User: Which surface of holo-[acyl-carrier-protein] synthase does this nanobody cover? The target comes from an unclassified Candidatus Margulisiibacteriota bacterium.

Target sequence: MIGIDIVEVSRIKKIIDAYGDKFLKKVFSAGEIKYSTVSPEMQYQRFAVRFAAKEAVVKALGTGFRTITWKDIEIVKNDMDKPLVKLSEKASTFCEQQGIKNIHVSLSHTRNYAVANVLLEKSYQGLSQ

Starting nanobody: EVQLVESGGGLVQPGGSLRLSCAASGYISLLLIMGWYRQAPGKGREFVAAINPLLSTRYADSVKGRFTISRDNSKNTVYLQMNSLRAEDTAVYYCAALDLDSDDKIYWGQGTQVTVSS

Co-folded model of the target and the binder:
């Protein structure tokens, strides 16, 4: 299962400028906020691509408004600076029930746009359905 | 404080198309997620499609490739283009809005009937 999402950087900047922490804390973890704000020049692109990643995962899962939220999906970096998806317990349980073995993510952005691709790797049992 | 008014429902033959509209009015924040749920007789309300303020879209598996959600922010209106309609799409379609600025309150429209039959 593949999900893709694209986010216009100016749109997320407009929302962040208008709502500040009220928006940021509904969407992003403390770690994501810390990583994104390290560079003021790049912060909106970093927020945009993390939002795109969260949406790409949710889109691939096919859930409604409240089943899996943005905070259930955290974008982290491993020791090799590779982006990874970290799931909440709720989201991890949902993925196990759907036969999802792993989630792979690829992130990219320009000044104006951020894109995320995700691949939901299914177990053999999930594929036989 | 958000009011939702649906339109565009009706009777259509299998394989046909309909376009639903939902206009939002009242206090409209930049943080409004809008979408559609549907309820068939004797069943619970099920998710159909949603579009967030950043224009990212979500679909239930049962409608992917047939339904398209879109949004005109200048009119605070969301649309659901429904193509290749099937009998199982028969339901009351409810517009829904989740306002993240109002403690994640969900607002519901009154629904519009979609009937797919010959």
């Amino acid at each position: 299962m593949i999900g893709i999402d694209i986010v216009e950087v100016s749109r997320i900047k407009k929302i962040i400028d208008a709502y500040g922490d009220k928006f940021l804390k509904k969407v992003f973890s403390a770690g994501e906020i810390k990583y994104s704000t390290v560079s003021p020049e790049m912060q909106y692109q970093r927020f945009a691509v993390r939002f795109a990643a969260k949406e790409a995962v949710v889109k691939a899962l096919g859930t409604g408004f409240r089943t899996i939220t943005w905070k259930d999906i955290e974008i982290v970096k491993n020791d090799m600076d590779k982006p990874l998806v970290k799931l909440s317990e709720k989201a991890s349980t949902f993925c196990e029930q759907q036969g999802i073995k792993n989630i792979h993510v690829s992130l990219s952005h320009t000044r104006n746009y951020a894109v995320a691709n995700v691949l939901l790797e299914k177990s053999y049992q999930g594929l036989s359905q | 404080e958000v009011q939702l008014v649906e339109s565009g429902g009706g009777l259509v033959q299998p394989g046909g198309s309909l376009r639903l509209s939902c206009a939002a009015s009242g206090y409209i924040s930049l943080l409004l997620i809008m979408g559609w749920y549907r309820q068939a007789p004797g069943k619970g309300r099920e998710f159909v499609a949603a579009i967030n303020p950043l224009l990212s879209t979500r679909y239930a598996d049962s409608v992917k490739g047939r339904f398209t959600i879109s949004r005109d922010n200048s009119k605070n209106t969301v649309y659901l283009q429904m193509n290749s309609l099937r009998a199982e799409d028969t339901a009351v379609y409810y517009c829904a809005a989740l306002d993240l600025d109002s403690d994640d309150k969900i607002y519901w429209g009154q629904g519009t009937q979609v009937t797919v039959s010959s």

Advisor: It covers a largely helical face with hydrophobic residues such as target Y19, F23 and F51, charged ones such as R11, K22, K26 and E55, and a neighboring loop bearing F65 and R66. All structures and binding effects here are computed predictions, not measurements. Numbering is sequential along each chain, with no antibody scheme.

User: Binder D101, in CDR3, rests against target Y19 and forms a salt bridge and backbone hydrogen bond with K22. How would D101W change engagement?

Advisor: It greatly weakens predicted engagement, and the mutant has no reliable placement. Tryptophan probably costs the charge pairing with K22 and adds awkward bulk.

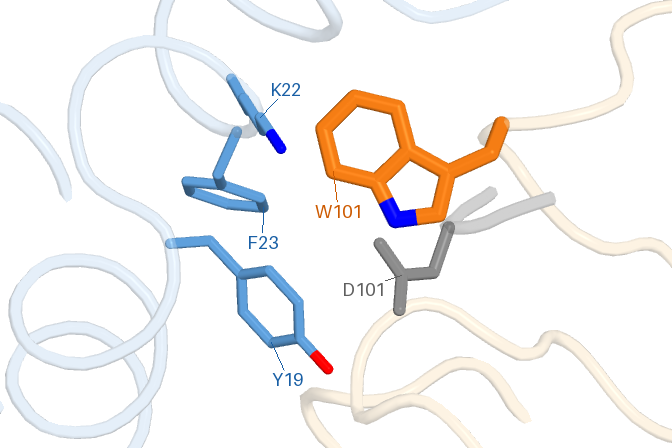
D101W near target Y19, K22 and F23, with the old side chain gray, the new one orange and target residues blue. The close-ups each come from a single predicted structure, whose polar contacts are dashed; the discussion ignores those that don't recur across predictions.

User: In CDR2, binder N52 touches target F51 and hydrogen-bonds to E55, while the P53 backbone bonds to R11. In CDR3, D104 bonds to target K26 and R66, and K105 has no steady partner. Would a mutant with N52R, P53D, D104Y and K105W bind less well than the running best?

Advisor: Yes, far less well by prediction, and its binding position is uncertain. Lost polar contacts may contribute, but no single substitution can be blamed.

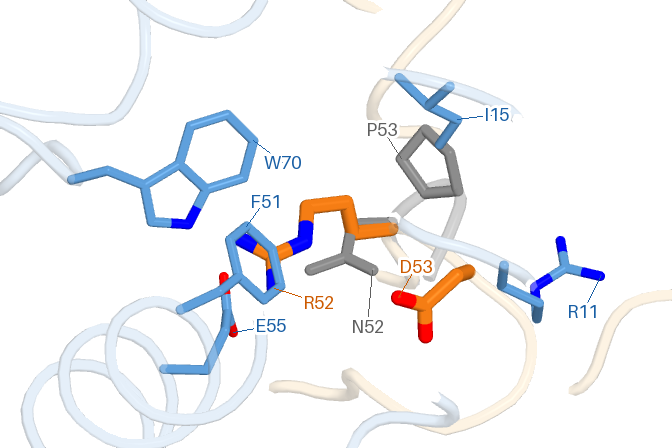
N52R and P53D laid onto the earlier design's pose, near target R11, F51 and E55.

User: In CDR1, binder I33 lies against target F65 and W70, and M34 grazes F65. S56, in CDR2, hydrogen-bonds to target D5 and touches E55, and D101 pairs with K22. Is the I33Y, M34Y, S56V, D101Q mutant tighter or looser?

Advisor: Much looser, as predicted, with no dependable pose. Valine cannot supply serine's hydroxyl and glutamine lacks aspartate's charge, though their effects cannot be separated from the tyrosines'.

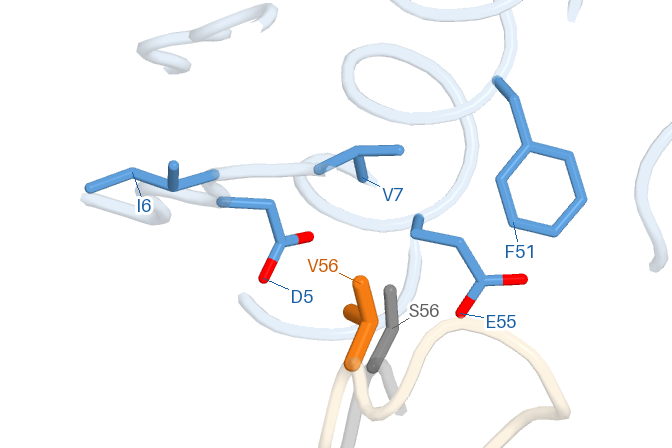
S56V near target D5, F51 and E55.

User: Binder K105 makes no lasting target contact. Say what K105D alone does to the interaction.

Advisor: Nothing notable; the predicted interaction holds, and the starting design stays the running best. The aspartate only brushes target R66, and binder L100 stops leaning on K26. This position seems too peripheral for its charge to matter much.

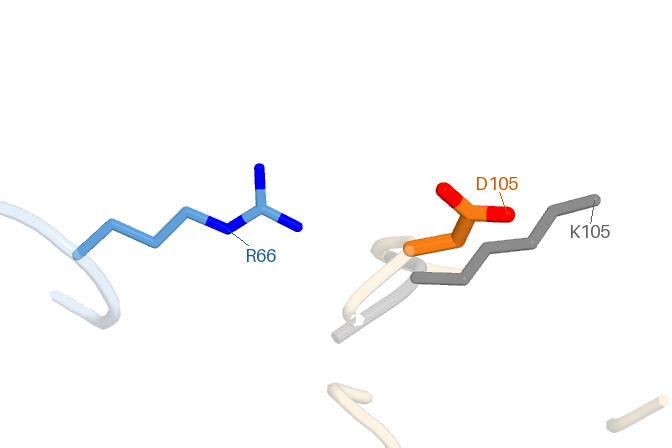
K105D near target R66.

User: Binder A96, at the base of CDR3, just reaches target F65. How would A96L change engagement?

Advisor: It strengthens predicted engagement and becomes the running best. Leucine itself has no steady target contact. Binder R58 moves its hydrogen bond from the target G64 backbone to that of F65, while binder I33 loses W70 and binder F47 loses T63. These shifts do not clearly explain the gain.

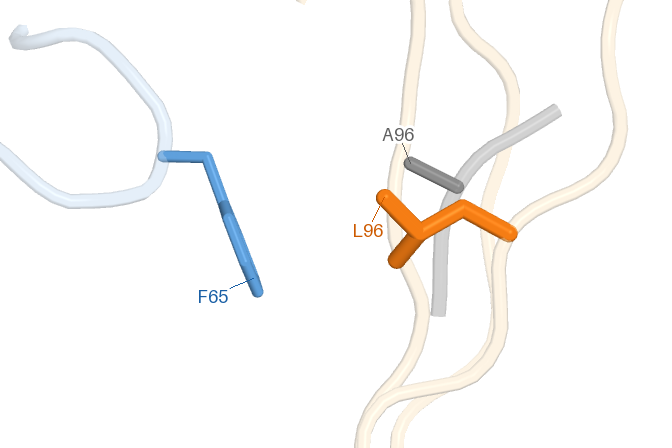
A96L near target F65.

User: Binder L31, in CDR1, nestles against target I15, Y19 and F23. Would L31Y bind less well than the running best?

Advisor: Yes, it is predicted to bind far less well, with no trustworthy placement. A rigid ring with a polar tip may not fit the hydrophobic space that leucine occupies.

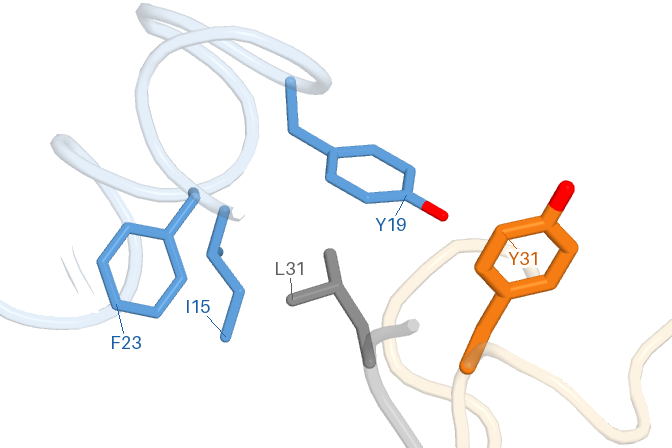
L31Y laid onto the earlier design's pose, near target I15, Y19 and F23.

User: Binder L55, in CDR2, leans on target R11. Relative to the running best, is L55S tighter or looser?

Advisor: Looser, in the prediction. Serine keeps no steady contact, probably because it is too short to lie along the arginine's hydrocarbon stem.

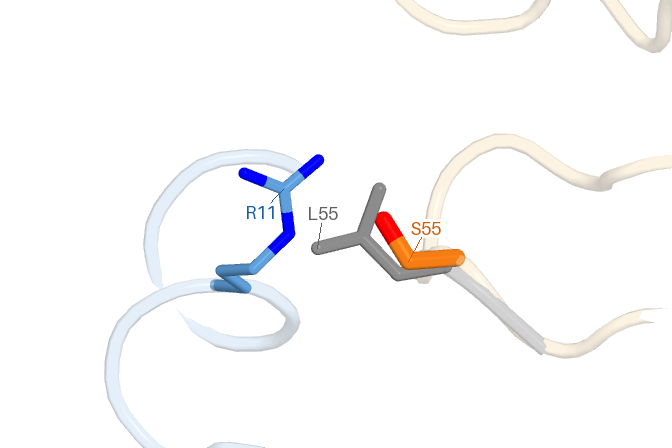
L55S near target R11.

User: Binder S56 hydrogen-bonds to target D5 and sits against E55. Say what S56N does to the interaction.

Advisor: It sharply loosens the predicted interaction. Asparagine keeps both partners and adds a hydrogen bond to the target I6 backbone. Elsewhere, binder I33 trades target F65 for W70, among other shifts. The contacts do not explain the loss, though the larger residue may unsettle how the binder sits.

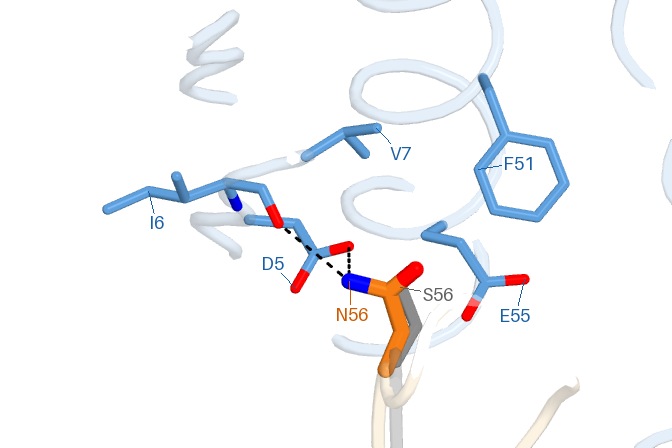
S56N near target D5, I6 and E55.

User: Binder R58, in CDR2, forms a salt bridge with target E55, touches V58 and hydrogen-bonds to the F65 backbone. How would R58N change engagement?

Advisor: It strengthens predicted engagement, so the running best now carries A96L and R58N. Asparagine only skims target G64 and F65, but binder framework residue Y37 now meets F65, and binder D104 gains a salt bridge with R66. Removing the long arginine may let the binder settle better against this loop.

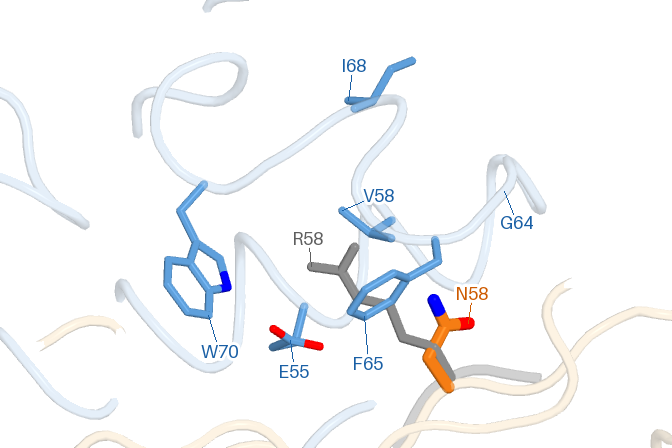
R58N near target E55, V58, G64 and F65.

User: Binder S56 bonds to target D5, and L98 in CDR3 grazes R66. Binder D101 pairs with K22, and D104 with K26 and R66. Would the S56N, L98S, D101F, D104E mutant bind less well?

Advisor: Yes, far less well by prediction, and its pose is unresolved. S56N already hurts alone, and phenylalanine cannot form the K22 salt bridge, but each substitution's share is unknown.

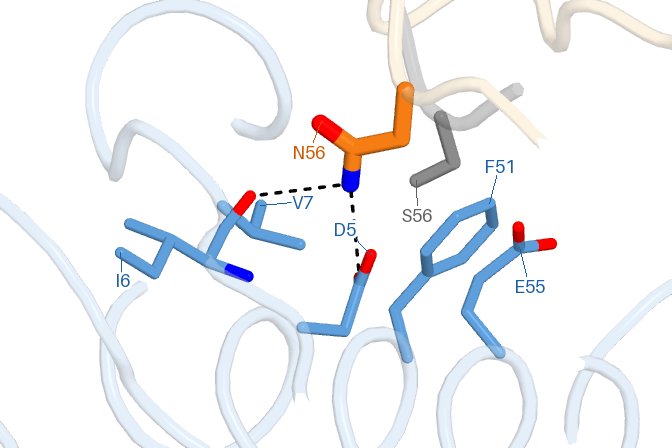
S56N near target D5, I6 and E55.

User: Binder I33 now rests on target F65 and R66. Is I33A tighter or looser than the running best?

Advisor: Much looser, as predicted, with no reliable placement. In this setting, trimming isoleucine to a methyl group probably leaves the target loop poorly supported.

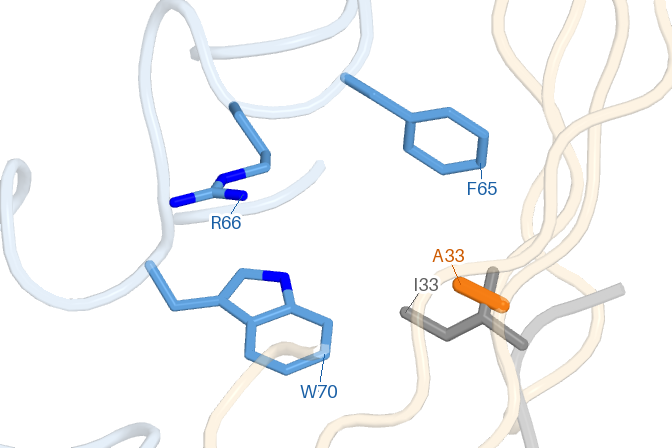
I33A near target F65, R66 and W70.

User: Binder N52 touches target F51 and hydrogen-bonds to E55. Say what N52E does to the interaction.

Advisor: It greatly loosens the predicted interaction. Glutamate reaches target W70 but lies close to the equally negative E55, which binder S56 now hydrogen-bonds. Repulsion probably contributes, and the longer side chain may also fit poorly.

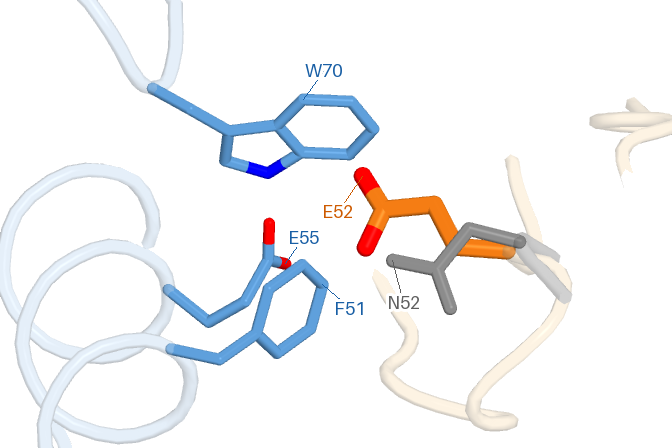
N52E near target F51, E55 and W70.

User: Binder D103, in CDR3, makes only glancing contact with target K26. How would D103G change engagement?

Advisor: It greatly weakens predicted engagement and leaves the pose uncertain. So faint a contact does not explain that. Glycine may make CDR3 too flexible, or the negative charge may help near the target's lysines.

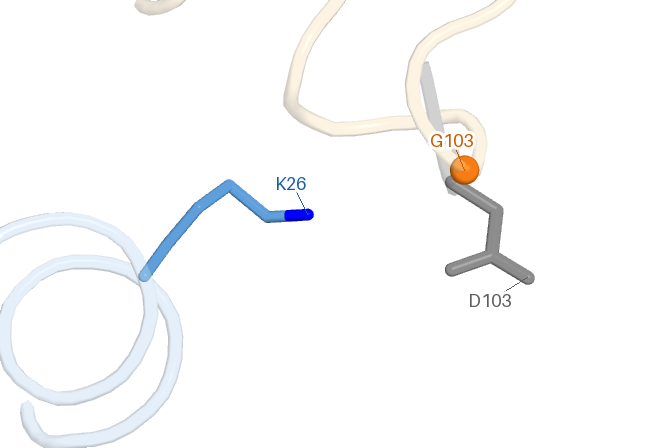
D103G near target K26.

User: Binder S29, in CDR1, lightly brushes target Y19. Would S29V bind less well than the running best?

Advisor: Yes, the prediction is for weaker binding. Valine lies against Y19 and takes over the backbone hydrogen bond from binder L30. Binder L31 loses target Y19 and F23, while L32 gains F23, K26 and W70. CDR1 appears to reseat, but these exchanges do not establish why it fares worse.

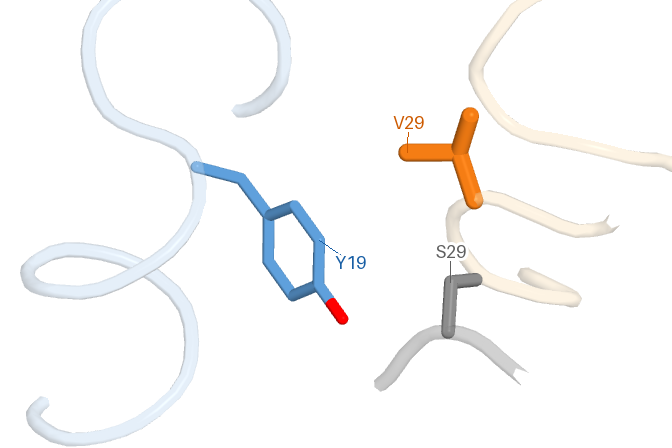
S29V near target Y19.

User: Binder I33 contacts target F65 and R66, and the P53 backbone bonds to R11. T57, in CDR2, grazes target K59, and L96 has no steady partner. Is the I33A, P53F, T57P, L96A mutant tighter or looser?

Advisor: Tighter by prediction, and it becomes the running best. The pose shifts, with binder F53 lying against target I15, F23 and F51. Binder A33 and the restored A96 both touch F65, and P57 still only grazes K59. In CDR1, S29 takes the Y19 backbone hydrogen bond, L30 gains I15, and L32 replaces L31 against F23.

Filling a hydrophobic patch with an aromatic ring is a plausible benefit, but P53F is never tested alone. I33A hurts by itself yet is tolerated here, so its effect seems to depend on its surroundings.

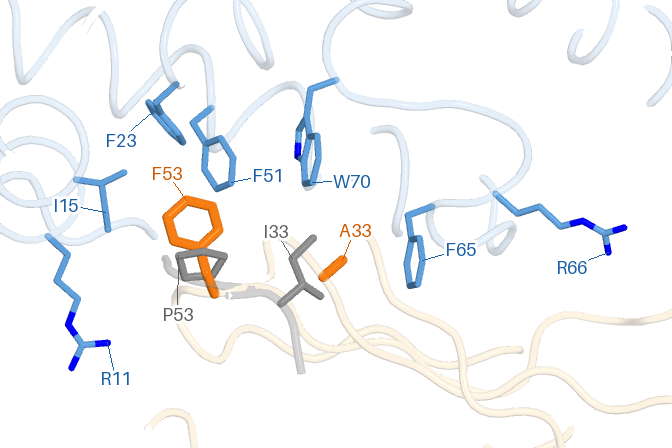
P53F and I33A near target I15, F23, F51 and F65.

User: Binder N52 still hydrogen-bonds to target E55. Say what N52R alone does to the interaction.

Advisor: It greatly loosens the predicted interaction. Arginine forms a salt bridge with E55, touches F65 and W70, and bonds to the G64 backbone. However, binder F53 loses target F23 and F51, and L30 loses I15. Since longer residues of either charge fare badly here, size probably matters more than charge pairing.

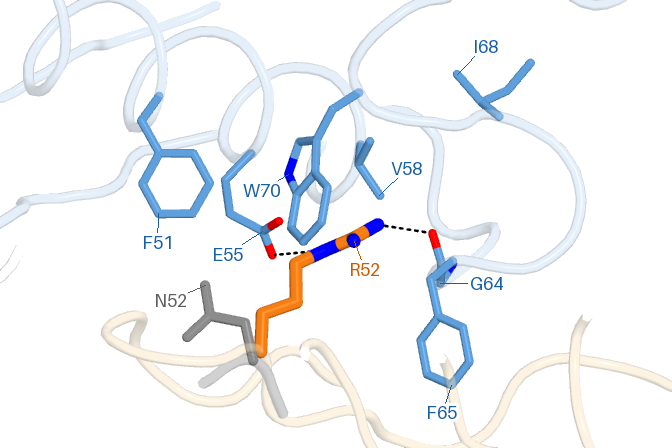
N52R near target E55, G64, F65 and W70.

User: Which design is best overall?

Advisor: The one carrying I33A, P53F, T57P and R58N, with position 96 back to alanine. It is predicted to bind far better than the start, with a confidently modelled interface.

Final sequence: EVQLVESGGGLVQPGGSLRLSCAASGYISLLLAMGWYRQAPGKGREFVAAINFLLSPNYADSVKGRFTISRDNSKNTVYLQMNSLRAEDTAVYYCAALDLDSDDKIYWGQGTQVTVSS

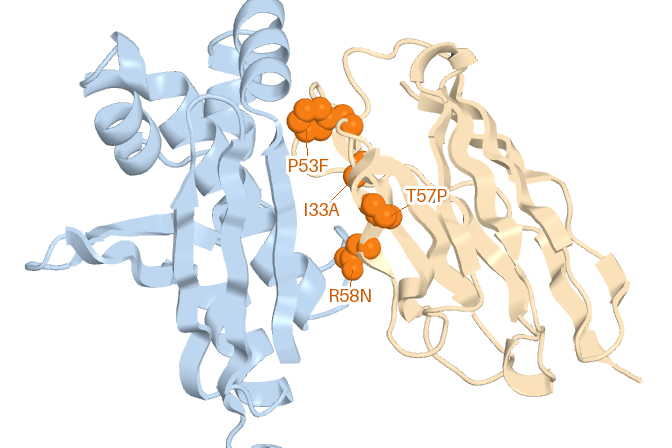
The final complex, with the target pale blue, the binder pale orange and side chains that differ from the start as orange spheres.

User: What does this target want from a binder?

Advisor: The predictions favor hydrophobic cover for target I15, Y19, F23 and F51, supplied here by binder L30, L32, F53 and L100, with L54 against R11. Target F65 is surrounded by binder A33, A50, A96, L98 and I106, while framework residues Y37, F47 and W108 meet the same loop.

They also favor compact polar side chains: binder N52 facing target E55, S56 facing D5, and asparagine over arginine at 58. Acidic CDR3 residues suit the target's lysines, with binder D101 at K22 and D104 at K26.

They disfavor longer residues at binder 52 or 56, tyrosine at 31, tryptophan at 101, valine at 29, serine at 55, glycine at 103, and alanine at 33 without accompanying changes. An added hydrogen bond or salt bridge does not ensure better predicted binding when the surrounding fit changes.